The target was a STAS/SEC14 domain-containing protein from Lysobacter dokdonensis: MVRVTYFGEVGFGERTEAIQSAASLMAQAGCHQLLVDFSNARVFEEGQTARADYLARMIVAPWPDHTRIAPLNAPQSALFPGQIGGAVRGIEVRGFFVEREAIDWLVGIAPTRDQSAPSALG

The starting design was a 66-residue minibinder: MRRVPYNFVLEVDRPLEAADGRPYYRLDYAFYSSEDGRRRRGRRAFPTRAALLAELRRLRREFLAR

Here is the predicted structure of the unmutated complex.
Amino acid sequence: MVRVTYFGEVGFGERTEAIQSAASLMAQAGCHQLLVDFSNARVFEEGQTARADYLARMIVAPWPDHTRIAPLNAPQSALFPGQIGGAVRGIEVRGFFVEREAIDWLVGIAPTRDQSAPSALG
Amino acid sequence: MRRVPYNFVLEVDRPLEAADGRPYYRLDYAFYSSEDGRRRRGRRAFPTRAALLAELRRLRREFLAR
């Protein structure tokens, strides 16, 4: 598993550099799981040009086949571009708010105890 | 108020192989200096997983303390 941890203010430029480095490291290490930790980050908004550049770099990055990416505690503005780029590239991107659940999904462990659904909202 | 020294830290939980066949552990990072606005980056190599984990604990403690 490769882990990217963001700190402080983060925009698409920082994320573009991080994902390219992460994909390269994953390819070199033969690793197919990426955890992207936003827990201590403040994601700031940028224009559509920066967003488009991030999407293009996400799509062409040297992700190994069957890569799983789990953004942890990502705001919607950070999560959606990653999910779009992943869908175009054919890799799975799934957001989480609990690190253990993200890691379990990344390594293919299914939580069997979380199937007791509360019946109602309310 | 503390300056945050890193925007991201990148790590892997398995060793890489050097050209001579020796295992090493890689840590990549990038940060802004808020004084000059310049982006800086680095890469460190550690001979053991214990050395990598010690550096990761130090970095995470520093970032959480702000």

The site comprised the target's first strand and the helix beside it. The binder's first strand paired with target Arg3, Thr5 and Phe7 through backbone hydrogen bonds, while side chains from its sheet met the helix between Glu14 and Ala29. All structures and binding effects here were predicted, and none was measured in an experiment.

Each variant was compared with the baseline, the best design so far. The first put aspartate in place of binder Tyr24, which hydrogen-bonded to target Gln28. It ranked far worse and could not be placed confidently on the target. Aspartate was probably too short to stand in for tyrosine.

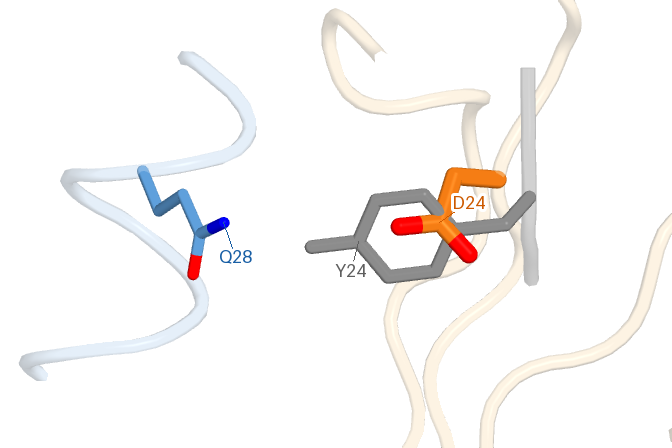
Aspartate in place of Tyr24, overlaid on the baseline pose near Gln28, with the old side chain gray, the new one orange and target residues blue. Dashes in these pictures mark polar contacts in a single prediction; the discussion ignores those that don't recur across predictions.

Next came phenylalanine in place of binder Leu10, which lay against target Val2, Ser21, Ala22 and Leu25. Computed binding went down, and no reliable pose emerged. The rigid ring may have been too bulky for the space between strand and helix.

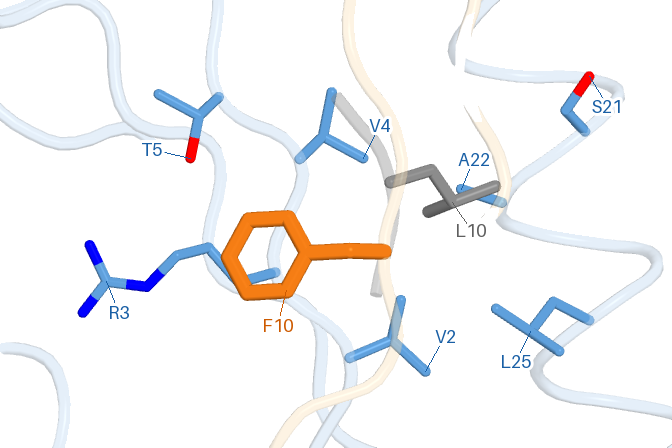
Phenylalanine in place of Leu10, with target Val2, Ser21, Ala22 and Leu25.

Glutamate in place of the same Leu10 ranked better and became the baseline. It touched target Val4, Ser21 and Ala22 and hydrogen-bonded to Ser21 and the Ala22 backbone. A flexible chain with a polar tip apparently suited this partly polar spot.

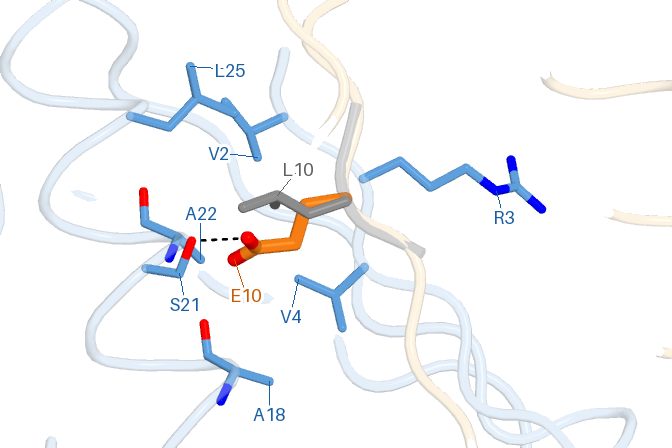
Glutamate in place of Leu10, with target Val4, Ser21 and Ala22.

Three binder edits followed together: valine in place of Phe8, asparagine in place of Arg26 and phenylalanine in place of Tyr32. Phe8 had touched target Tyr6, Glu17 and Ala18, Arg26 had rested on Leu25 and bonded to Gln28, and Tyr32 had bonded to Glu14. The variant ranked far lower. Valine kept only target Tyr6, asparagine grazed Leu25, and phenylalanine made no lasting contact. The losses probably added up, though their shares were unclear.

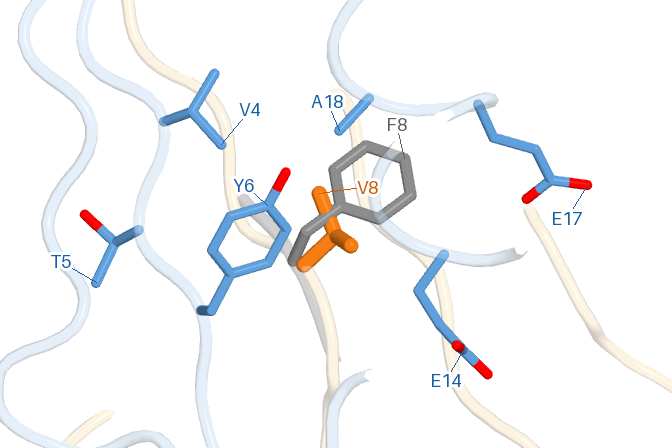
Valine in place of Phe8, with target Tyr6, Glu17 and Ala18.

Another variant had arginine in place of binder Glu11, asparagine in place of Asp13 and tryptophan in place of Leu16. The first two old residues paired with the backbone of target Arg3 and Met1, and Leu16 touched Gln28 and Ala29. Computed binding fell sharply, leaving the pose uncertain. Arginine facing target Arg3 might have been repelled, but no edit was tested alone.

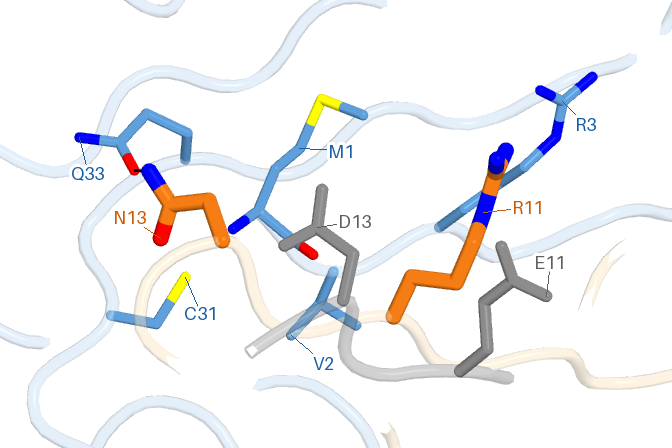
Arginine in place of Glu11 and asparagine in place of Asp13, near target Met1 and Arg3.

Methionine then went in place of binder Arg26, the partner of target Leu25 and Gln28. It ranked much worse, with no dependable pose. Methionine offered length but lacked arginine's hydrogen-bond donors, which may have mattered here.

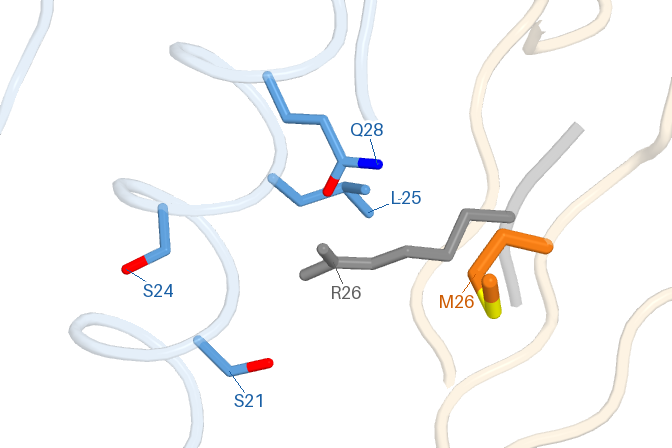
Methionine in place of Arg26, with target Leu25 and Gln28.

Glutamine in place of binder Arg39 changed a loop residue that formed a salt bridge with target Glu17. This ranked lower. Glutamine still hydrogen-bonded to Glu17, so the positive charge seemed to be what was missed.

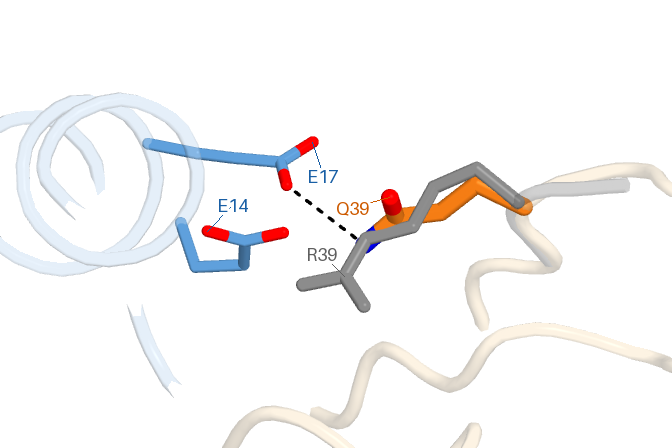
Glutamine in place of Arg39, with target Glu14 and Glu17.

The next variant combined proline in place of binder Val9, asparagine in place of Asp28 and tyrosine in place of Leu64. Val9 had paired with target Thr5 and touched Phe7, Asp28 had brushed Ser21, and Leu64 had contacted Phe7 and Asn40. Computed binding dropped steeply, and the pose was unresolved. Proline, lacking the backbone NH used in strand pairing, was a plausible but unproven cause.

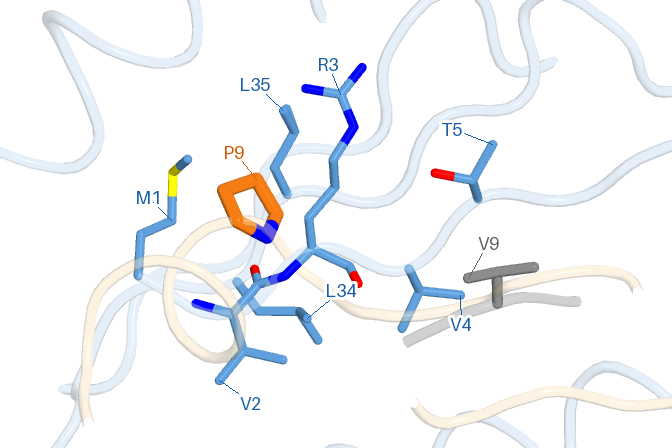
Proline in place of Val9, overlaid on the baseline pose beside target Met1 to Thr5.

Glutamine in place of binder Tyr24 offered target Gln28 a different hydrogen-bonding partner. The variant ranked far worse and had no trustworthy pose. Polarity alone apparently could not replace the ring and its reach.

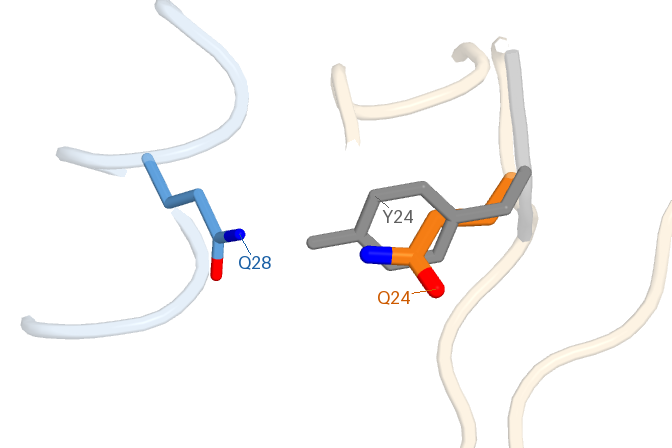
Glutamine in place of Tyr24, overlaid on the baseline pose near target Gln28.

With leucine in place of binder Arg26, again facing target Leu25 and Gln28, computed binding went down. Leucine kept the Leu25 contact but lost the Gln28 bond, which likely cost something in this baseline.

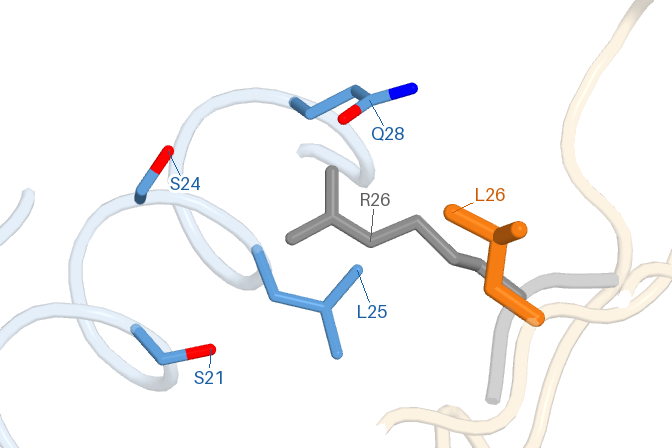
Leucine in place of Arg26, with target Leu25 and Gln28.

Proline was tried in place of binder Arg14, which bonded to the backbone of target Gly30 and lay against Cys31. It ranked worse. Proline only skimmed target Met1, and neighbouring binder Asp13 lost some of its hold on Met1, suggesting a disturbed loop.

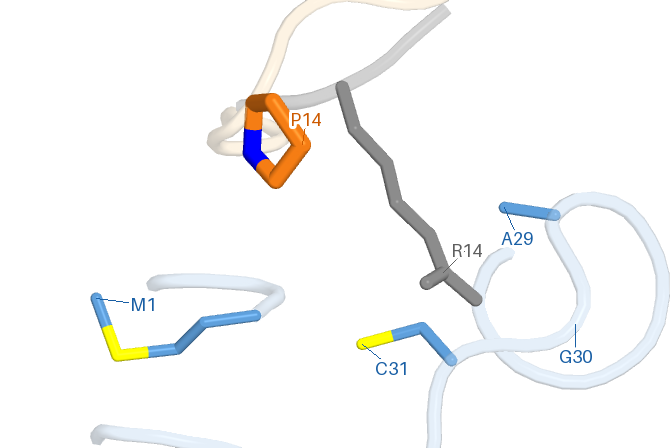
Proline in place of Arg14, with target Met1, Gly30 and Cys31.

Then glutamate went in place of binder Tyr24, opposite target Gln28. This ranked far lower. Glutamate found no stable contact, and binder Arg26 also lost its bond to Gln28. All three replacements thus suggested that tyrosine's shape mattered, perhaps partly by positioning Arg26.

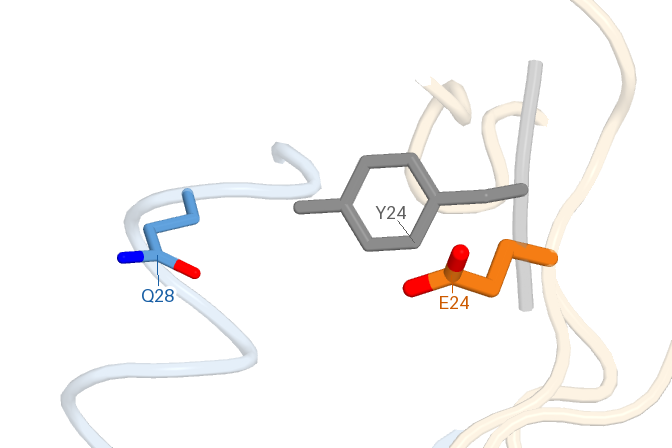
Glutamate in place of Tyr24, with target Gln28.

Isoleucine in place of binder Val9 enlarged the residue that paired with target Thr5 and touched Phe7. Computed binding went up, making this the baseline. The contacts were unchanged and did not explain the gain, though the extra carbon may have fitted Phe7 more snugly.

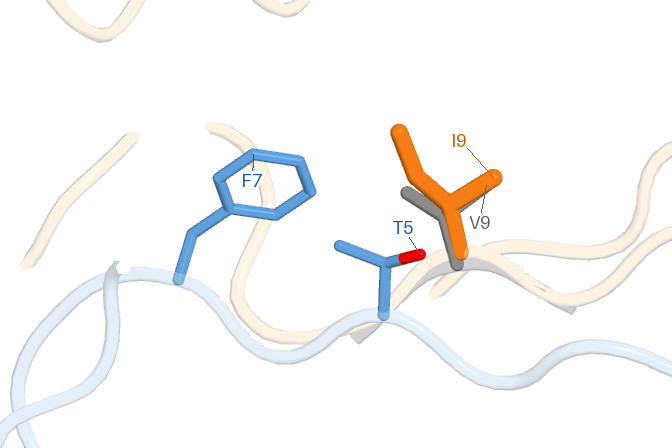
Isoleucine in place of Val9, with target Thr5 and Phe7.

The following variant put arginine in place of binder Val4, isoleucine in place of Phe8 and leucine in place of Val12. Val4 had no steady partner, Phe8 touched target Tyr6, Glu17 and Ala18, and Val12 touched Val2 and Leu25. It ranked higher, and all three edits were carried forward.

The binder's strand slid by one residue, so that its Ile8 replaced Ile9 opposite target Thr5, and its Tyr6 replaced Asn7 opposite target Phe7. The new arginine lightly touched target Phe7 to Glu9, and the leucine grazed Met1. The altered pairing may have helped, but no single edit could take credit.

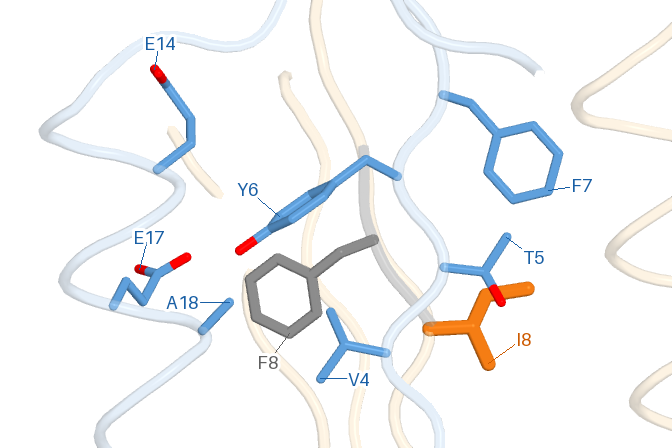
Isoleucine in place of Phe8, with target Thr5, Tyr6, Phe7, Glu17 and Ala18.

Isoleucine then went in place of binder Glu10, which now paired with and rested on target Arg3. The variant ranked worse. Isoleucine touched target Val4, and the pose moved, with binder Asn7 again pairing with target Phe7. Glutamate may have stabilized the shifted arrangement beside the positive Arg3.

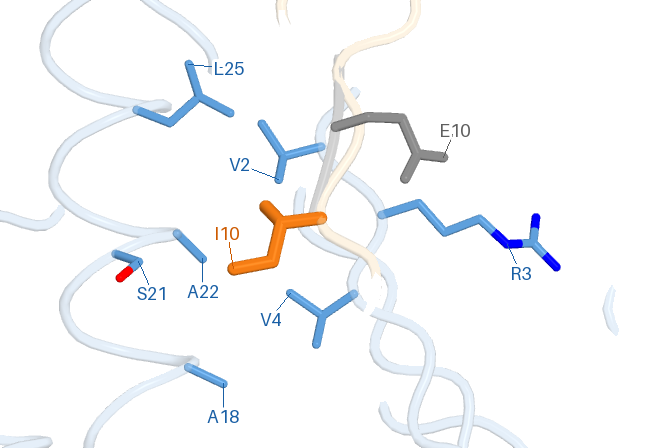
Isoleucine in place of Glu10, with target Arg3, Val4 and the adjacent helix.

Isoleucine in place of Glu10 was tried again, with lysine in place of binder Pro5 and leucine in place of Asn7. Glu10 had engaged target Arg3, Pro5 had touched Glu9, Val10 and Glu14, and Asn7 had touched Tyr6. This combination ranked better and became the baseline.

The strand returned to its original alignment. Binder Lys5 made backbone bonds to target Glu9, Leu7 paired with and lay on Phe7, and Ile10 nestled against Val4, Ala18 and Ala22. Binder Arg4 gained a salt bridge to target Glu14. Since isoleucine alone had ranked worse, the gain apparently needed one or both companion edits, perhaps because removing proline let the strand pairing extend.

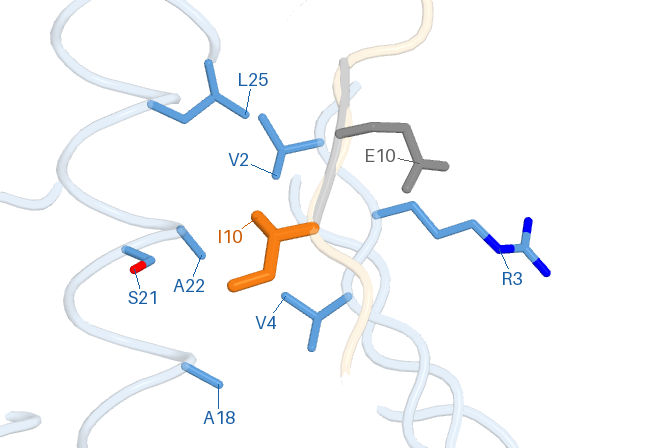
Isoleucine in place of Glu10 in the three-edit variant, with target Val4, Ala18 and Ala22.

Next were proline in place of binder Arg26, glutamate in place of Asp28 and alanine in place of Arg66. Arg26 had engaged target Leu25 and Gln28, Asp28 had brushed Ser21, and Arg66 had no regular contact. Computed binding was about level, so the baseline stayed. Proline kept target Leu25 without the Gln28 bond, the other two changed little, and binder Leu12 lost target Leu25 and Cys31. The contacts did not explain this tolerance, though the longer strand pairing may have made Arg26 less important.

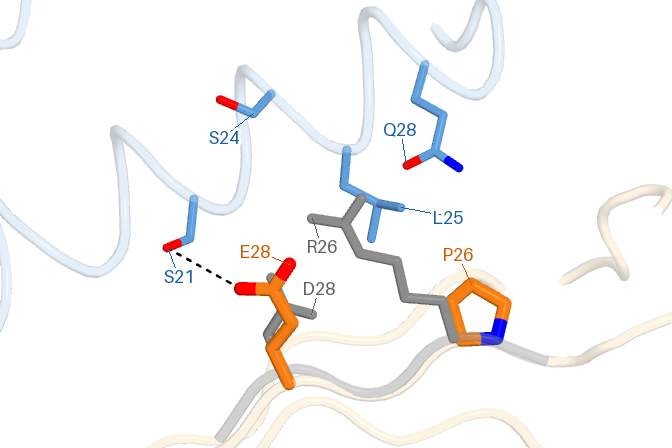
Proline in place of Arg26 and glutamate in place of Asp28, near target Ser21, Leu25 and Gln28.

Alanine was put in place of binder Leu7, which paired with and lay against target Phe7. It ranked lower. Both interactions persisted, and binder Ile9 and Glu11 gained contacts with target Phe7 and Arg3, while binder Leu12 lost target Leu25. The smaller side chain probably covered less of the ring.

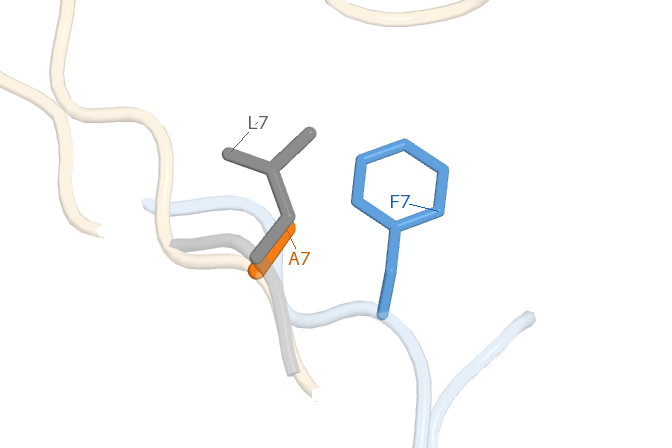
Alanine in place of Leu7, with target Phe7.

The best design therefore carried Arg4, Lys5, Leu7, Ile8, Ile9, Ile10 and Leu12. It ranked far better than the start, with a confidently predicted interface: MRRRKYLIIIELDRPLEAADGRPYYRLDYAFYSSEDGRRRRGRRAFPTRAALLAELRRLRREFLAR

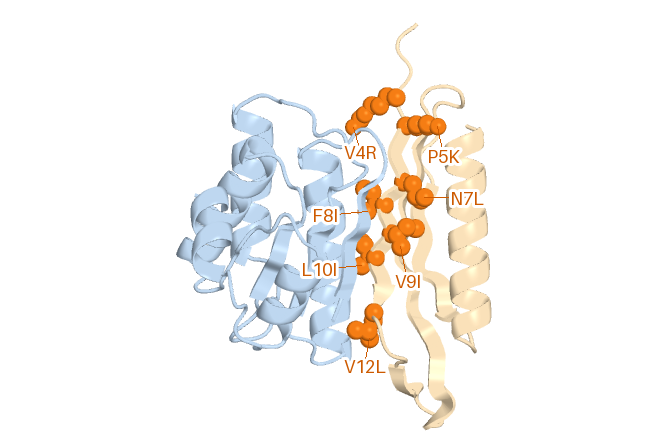
The final complex, with the target pale blue, the binder pale orange and side chains that differ from the start as orange spheres.

For this target, the predictions favored a continuous paired strand, with binder positions 5, 7, 9, 11 and 13 bonded to the backbone of target Glu9, Phe7, Thr5, Arg3 and Met1. Aliphatic side chains suited its middle: leucine at 7 over target Phe7, isoleucine at 9 and, as parts of combined edits, isoleucine at 8 and 10 and leucine at 12 facing the helix. Position 10 depended on context, with glutamate preferred until positions 5 and 7 changed.

Along the target's helix, the predictions favored tyrosine at binder position 24 for Gln28 and arginine at 39 for Glu17. Arginines at 4 and 41 added salt bridges to target Glu14 and Glu17, while arginine at 26 mattered most in earlier baselines. The changes to avoid were shorter polar residues at 24, phenylalanine at 10, alanine at 7, loss of the charge at 39, and proline at 14 or, probably, within the paired strand.